Target: actinodefensin-associated protein B from Actinomycetes.

Target sequence: MSTVKLAPQVTLTRLTYGGAVLMNGVNLAIAECDEAQTVAIDELLAGGVLEGQLAQVLIAAGWVVMSDAG

Starting antibody Fv, with heavy (HC) and light (LC) chains each numbered sequentially: VH: EVQLVQSGAEVKKPGASVKVSCKASGYTFIVASVHWVRQAPGQGLEWIGGIAPLRGITKYRQKFQGRVTMTADTSTSTVYMELSSLRSEDTAVYYCARVMGSKIPFGHSITLDVWGQGTLVTVSS VL: DVQVTQSPSSLSASVGDRVTITCRSSQSLLNLLGTNHLSWYLHKPGKAPQLLIYEASSRASGVPDRFSGSGSGTDFTLTISSLQPEDFATYYCMQSFSPSLTFGQGTKVEIK

Structure prediction before any mutation:
């Protein structure tokens, strides 16, 4: 069973007014996430369904990585 | 209007340090990284490093590691670049530049869309 | 380090000419999403650099459509379809595929 987690160099910071920021600490790339995207990312990181375009895009862009459940 | 406004020209002696400021306005300061680029007389553009103000995370070009320090002050929306142990070869115009924001799809490259006006730093004995 | 090399180093052209500048990278700048991490900048003496093209082919806001970018992977081209007097400048490509950003050496465009 595979899940996803933030890549080792990536942080997700939730903003006071809603939404979040993904930041790559190695290359300083930043992506702004609106509230709906933030909820979807939270669900994905909590072990939600890996199907769909969001998971594929986040993996391909290097924001998240696949992890083995064991 | 997005703007980056830099501090004024500096004249320094070899061995000194210089600290250049870059004040941001017209956008949310903590959601964009700022990079520093210089141009010495007769030379091309040279990347020095960058900072992500949200967490103060920095990345420096290897040749400047140990001589450069970048900081951010979120209360004034200002980034600083300090270069120490100055040499005549450090004479250049120094620019700060903002990284263009990235949204879905997450695929925007690091791109420097807004630049400060430049700060001339002259190092001479 | 990823190296980018521009050609030519300089050129002279007349108003109305089509100008092409190439940028070659030591490794592919194409990521898994199909995005090229290559941008083009214009720099005039006494002024700040100006972004022209990002992601190899997308024009930045306010940039005239006579400027276009093309190419993918390792070979990229900036084209000015009809050179104007205000296009006298030095042009730089920049790779951002690696964490250490690298500019090409520049191409000086002189108007006759």

All structures and binding outcomes here are computer predictions, not measurements.

## Trial 1

HC V31 rests on target V21 and E32, and HC A32 grazes target I30. Which binds more strongly, the HC V31L plus A32M variant or the starting baseline?

Prediction: The baseline does, and it stays. The variant has no reliable pose, possibly because the larger side chains crowd this part of CDR-H1.

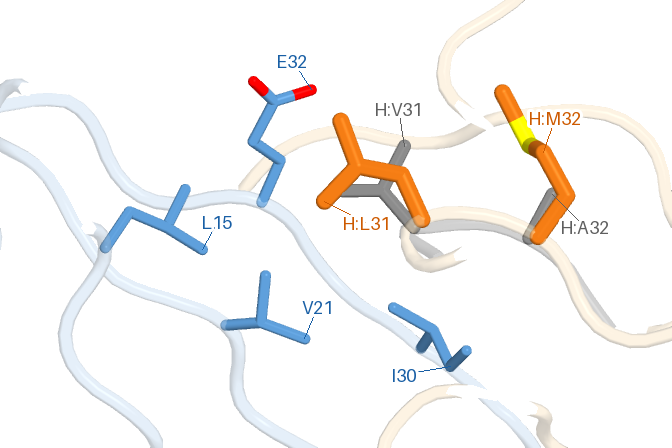
HC V31L and A32M with target L15, V21, I30 and E32; old side chains are gray, new ones orange and target residues blue. Only one of the repeated predictions is pictured each time, with dashes for its possible hydrogen bonds; the discussion ignores those that don't recur across predictions.

## Trial 2

HC L54 packs against target T13 and V21, while LC L32 brushes target A60. What happens to binding with HC L54G and LC L32F?

Prediction: It probably deteriorates, so neither edit is kept. The pose is uncertain, but glycine removes a packing side chain and phenylalanine may fit poorly.

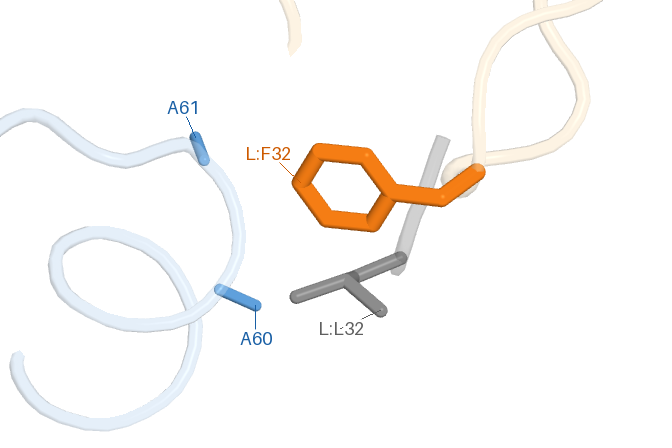
LC L32F with target A60 and A61.

## Trial 3

HC S33 hydrogen-bonds to the backbone of target L28, a residue HC I51 just reaches. Do HC S33Y and I51Q strengthen or weaken binding?

Prediction: They weaken it and are dropped. No dependable pose emerges; tyrosine may be too large for serine's place.

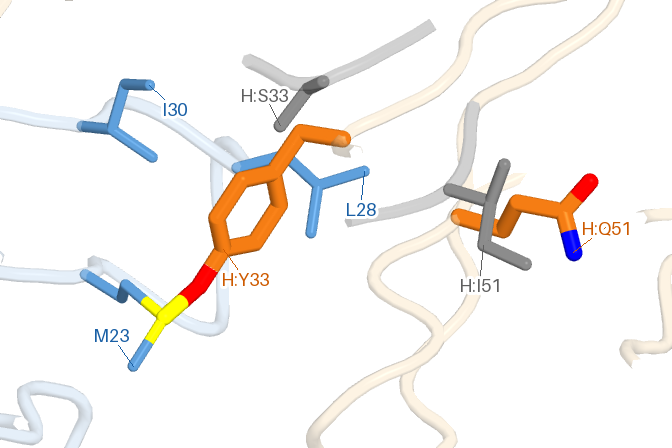
HC S33Y and I51Q with target M23, L28 and I30.

## Trial 4

HC A52 sits against target M23, and HC K103 forms a salt bridge with target E32. Are HC A52R and K103N likely to hurt the interaction?

Prediction: Yes, badly, so the baseline stands. The variant cannot be placed reliably. Arginine may force charge onto a nonpolar patch, while asparagine cannot keep the salt bridge.

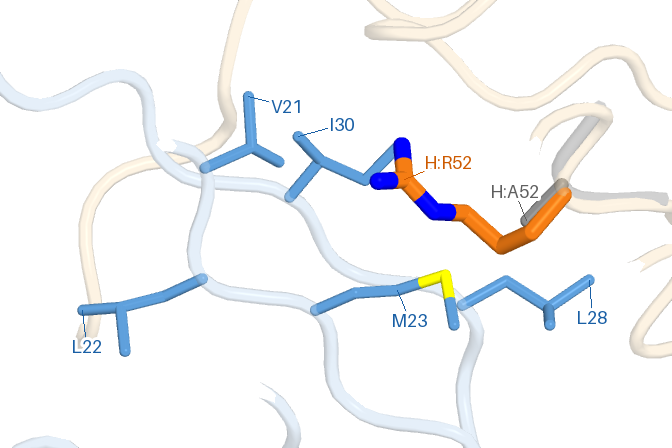
HC A52R, overlaid beside target V21, L22, M23, L28 and I30.

## Trial 5

HC S33 bonds to the target L28 backbone, and LC P99 lies against target V26 and N27. Do HC S33R and LC P99I make the binder stick better?

Prediction: No, binding is far worse, and both are discarded. Without a trustworthy pose, crowding by arginine and loss of proline's rigidity are only plausible causes.

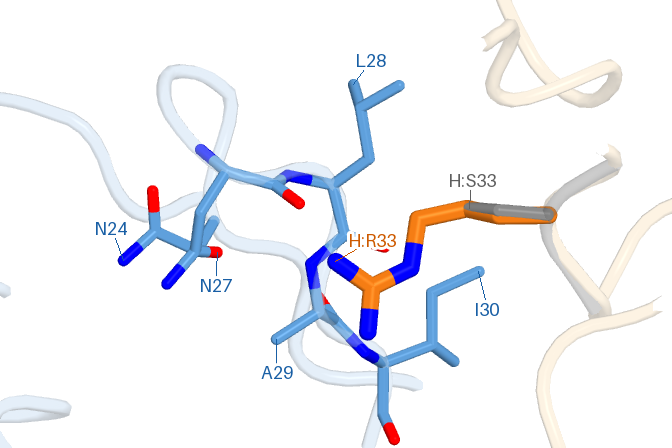
HC S33R, overlaid beside target N24, N27, L28, A29 and I30.

## Trial 6

HC V31 contacts target V21 and E32, and HC A52 contacts target M23. How does HC V31L with A52I rank against the baseline?

Prediction: The variant appears stronger and becomes the baseline. HC I52 spans target M23, L28 and I30, while HC L31 only skims target L15, V21, I30 and E32. HC L54 gains target M23, and HC I57 loses its packing on target M23 and L28. Isoleucine plausibly fills the hydrophobic patch better than alanine, though neither edit is tested alone.

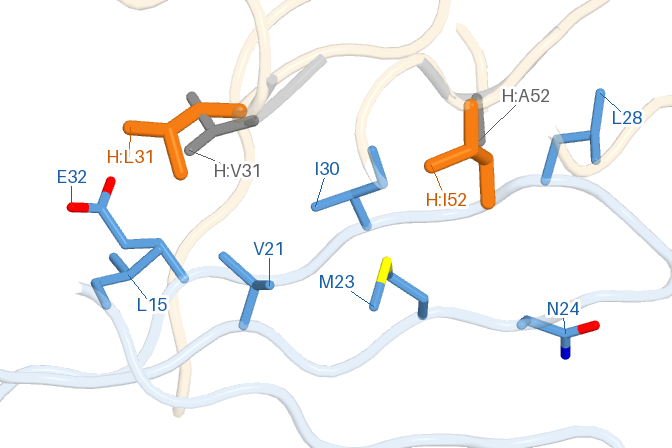
HC A52I and V31L with target L15, V21, M23, N24, L28, I30 and E32.

## Trial 7

HC H35 packs against target L28, which HC G50 lightly touches. What happens to binding with HC H35F and G50V?

Prediction: It probably deteriorates sharply, so the baseline holds. The pose is unresolved; there may be little spare room around target L28.

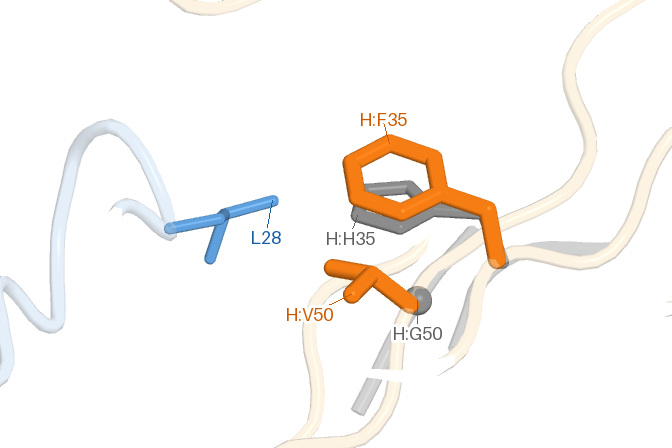
HC H35F and G50V with target L28.

## Trial 8

HC I52 covers target M23, L28 and I30, and HC P105 meets target V57. Do HC I52V and P105V strengthen or weaken binding?

Prediction: They weaken it greatly and are left behind. No convincing pose appears. Valine may underfill the patch, and losing proline may loosen CDR-H3.

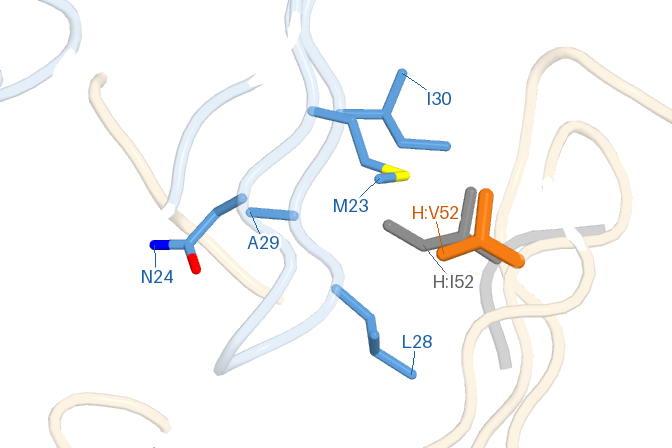
HC I52V with target M23, N24, L28, A29 and I30.

## Trial 9

HC L31 skims target L15, V21, I30 and E32, and HC S33 bonds to the target L28 backbone. Are HC L31I and S33I likely to hurt?

Prediction: Yes, severely, and neither is kept. The placement is uncertain, but branched isoleucine may crowd the target backbone where serine fits.

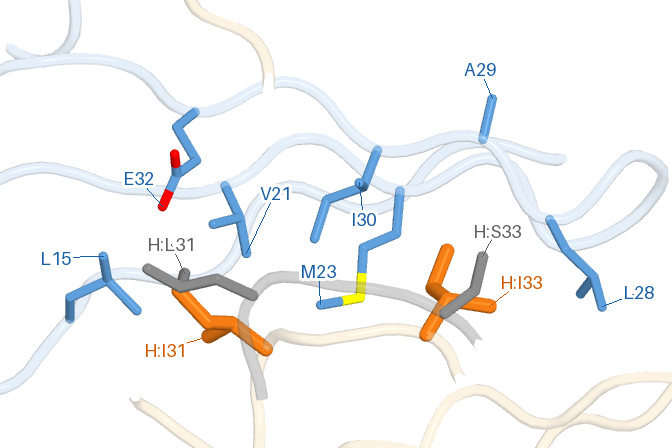
HC L31I and S33I with target L15, V21, M23, L28, A29, I30 and E32.

## Trial 10

HC S33 still bonds to target L28. HC I104 packs against target C33, Q37 and L58, and its backbone hydrogen-bonds to target E32 and Q37. Do HC S33A and I104Y make the binder stick better?

Prediction: Yes, binding improves, and both join the baseline. HC A33 grazes target L28 and I30, and HC Y104 makes no lasting contact. HC F106 gains target L22 and C33, and HC L54 gains target V21. Meanwhile, HC S102 loses its backbone bond to target E32, and HC P105 stops packing on target V57.

CDR-H3 may be resettling around HC F106. The serine hydrogen bond seems dispensable, suggesting that small size matters more at HC 33.

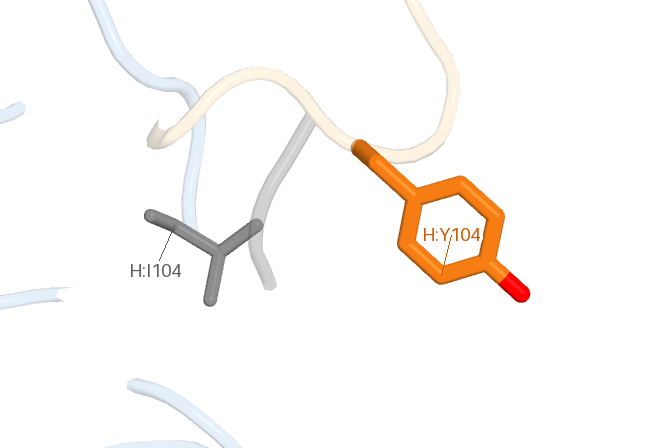
HC I104Y in overlay, with no target residue close enough to draw.

## Trial 11

HC G107 brushes target A61, and LC L33 rests on target V57, A60 and A61. Which binds more strongly, HC G107R with LC L33F or the baseline?

Prediction: Neither; they look equivalent, and the baseline stays. Phenylalanine covers the same helical residues and arginine finds no steady partner, so neither seems to add much.

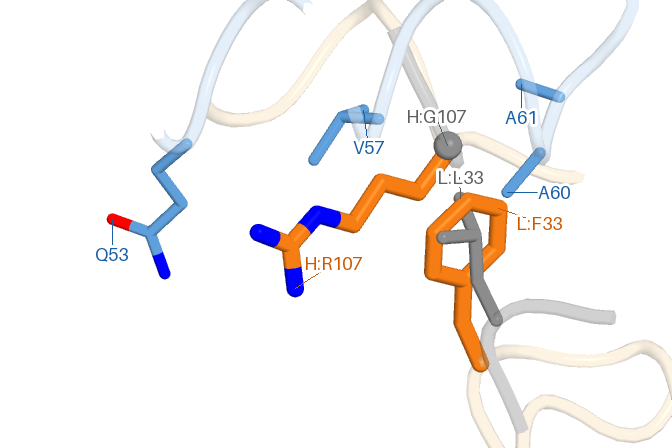
LC L33F and HC G107R with target Q53, V57, A60 and A61.

## Trial 12

HC R55 hydrogen-bonds to target T13 and lies against target M23. HC F106 nestles among target L22, A31, C33, Q37, I41, L54, V57, L58 and W63, with a backbone bond to the last. What happens with HC R55K and F106P?

Prediction: Binding probably stays level, and the baseline is retained. HC K55 packs against target T13 and M23, while HC P106 merely grazes target A61 and W63. HC L31 gains target L15, but HC L54 loses target V21 and LC L33 loses target V57. The contacts do not explain why shedding so much packing is tolerated.

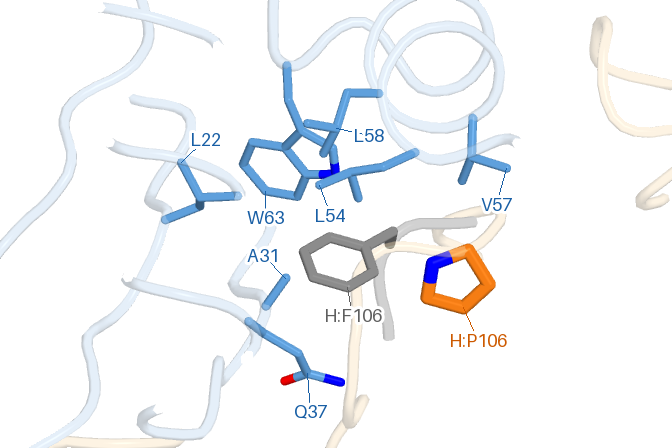
HC F106P with target L22, A31, Q37, L54, V57, L58 and W63.

## Trial 13

HC R55 engages target T13 and M23, and HC I57 packs against target M23 and G25. Do HC R55Q and I57E strengthen or weaken binding?

Prediction: They weaken it and are dropped. Glutamine preserves arginine's contacts, including the hydrogen bond, but glutamate only skims target M23, G25 and L28. Negative charge probably suits this nonpolar surface poorly.

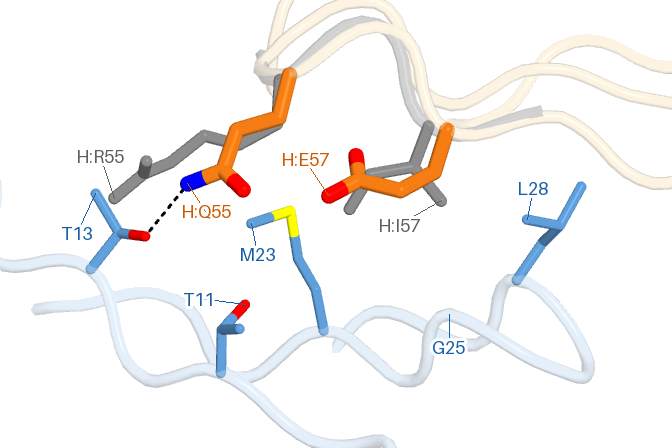
HC R55Q and I57E with target T11, T13, M23, G25 and L28.

## Trial 14

HC L31 now leans on target E32, and HC G50 just reaches target L28. Are HC L31Y and G50M likely to hurt?

Prediction: Yes, greatly, so the baseline stands. There is no reliable pose. Both replacements of HC G50 so far accompany large losses, suggesting tight space, although each has a partner edit.

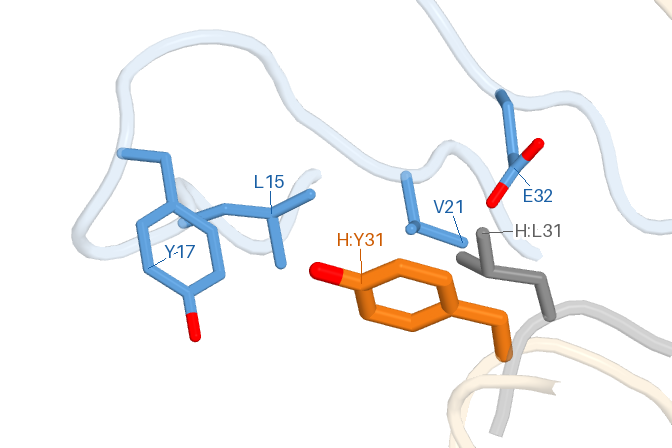
HC L31Y with target L15, Y17, V21 and E32.

## Trial 15

HC H35 now only brushes target L28, and HC I57 rests on target M23 and G25. Do HC H35Q and I57L make the binder stick better?

Prediction: No, binding worsens, and neither is kept. HC Q35 still brushes target L28, while HC L57 sits loosely by target M23, G25 and L28. HC L31 gains target L15 and HC Y104 gains target Q37, but HC F106 loses target Q37 and L54. Leucine's different branching may fit less snugly.

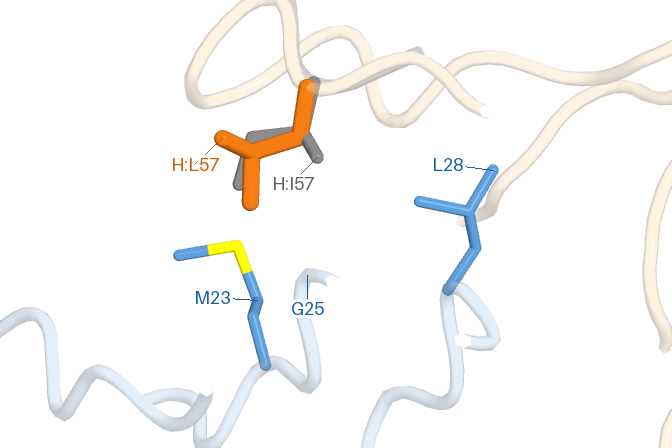
HC I57L with target M23, G25 and L28.

## Trial 16

HC A33 grazes target L28 and I30, and HC F106 fills the pocket around target L22, L58 and W63. How does HC A33I with F106T rank against the baseline?

Prediction: The baseline binds far more strongly and stays. The variant's pose is uncertain. Since proline is tolerated at HC 106, bulk at HC 33 is the likelier cause, though polar threonine may contribute.

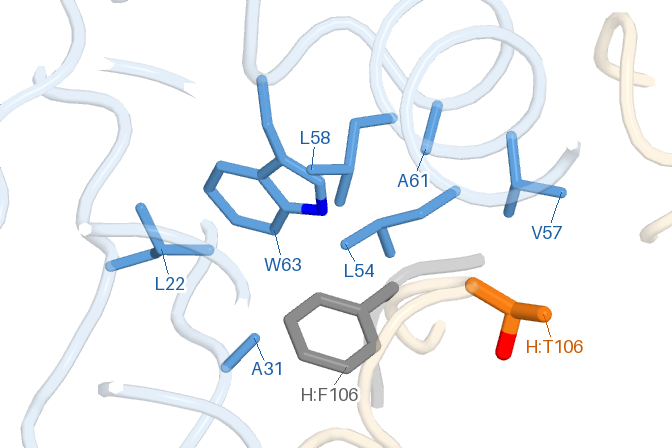
HC F106T with target L22, A31, L54, V57, L58, A61 and W63.

## Trial 17

Neither HC G101 nor HC H108 touches the target consistently. What happens to binding with HC G101K and H108T?

Prediction: It probably improves, and both are carried forward. HC K101 forms a salt bridge with target E32, and HC T108 packs against target A29 and W63. HC F106 loses packing on target C33 and W63, as does LC L33 on target V57. The charge pairing and threonine's compact fit plausibly outweigh those losses.

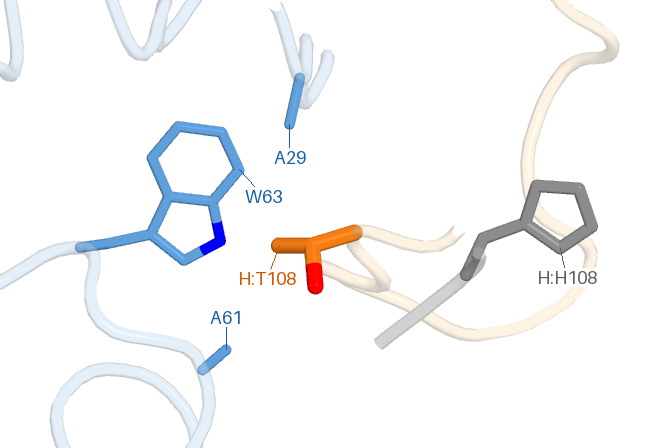
HC H108T, overlaid beside target A29, A61 and W63.

## What does this target want from a binder?

The best design carries HC V31L, S33A, A52I, G101K, I104Y and H108T. It has a confidently modelled interface and is predicted to bind far better than the start.

Final sequence: VH: EVQLVQSGAEVKKPGASVKVSCKASGYTFILAAVHWVRQAPGQGLEWIGGIIPLRGITKYRQKFQGRVTMTADTSTSTVYMELSSLRSEDTAVYYCARVMKSKYPFGTSITLDVWGQGTLVTVSS VL: DVQVTQSPSSLSASVGDRVTITCRSSQSLLNLLGTNHLSWYLHKPGKAPQLLIYEASSRASGVPDRFSGSGSGTDFTLTISSLQPEDFATYYCMQSFSPSLTFGQGTKVEIK

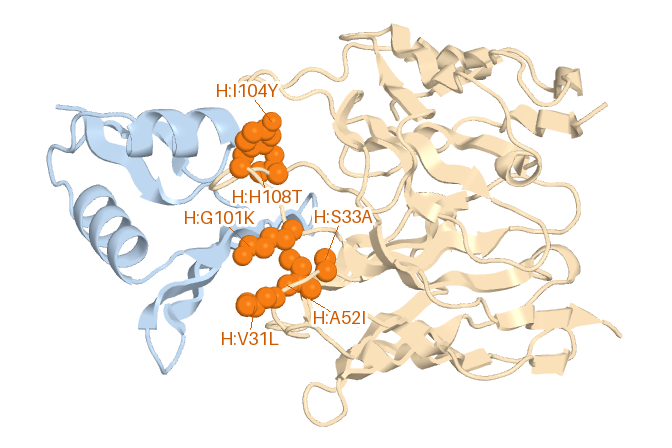
The final complex, with the target pale blue, the binder pale orange and changed side chains as orange spheres.

The predictions favor hydrophobic cover of the target's strands: HC I52 over target M23, L28 and I30, flanked by HC L54 and I57. Polar partners complete the fit, with HC R55 bonding to target T13 and a positive charge at HC 101 meeting target E32.

Toward the target's helices, HC F106 occupies a largely nonpolar pocket, although one proline variant ranks level. Compact HC T108 reaches target A29 and W63, and LC 33 accepts leucine or phenylalanine. HC K59, HC I110, LC L32 and LC P99 add packing on target L28, A29, A60 and V26, respectively.

The predictions also favor small residues at HC 33 and 50, beside target L28. They disfavor bulk there, charge at HC 52 or 57, and trimming the hydrophobic side chains of CDR-H2. Because every trial pairs its edits, these single-position preferences remain inferences.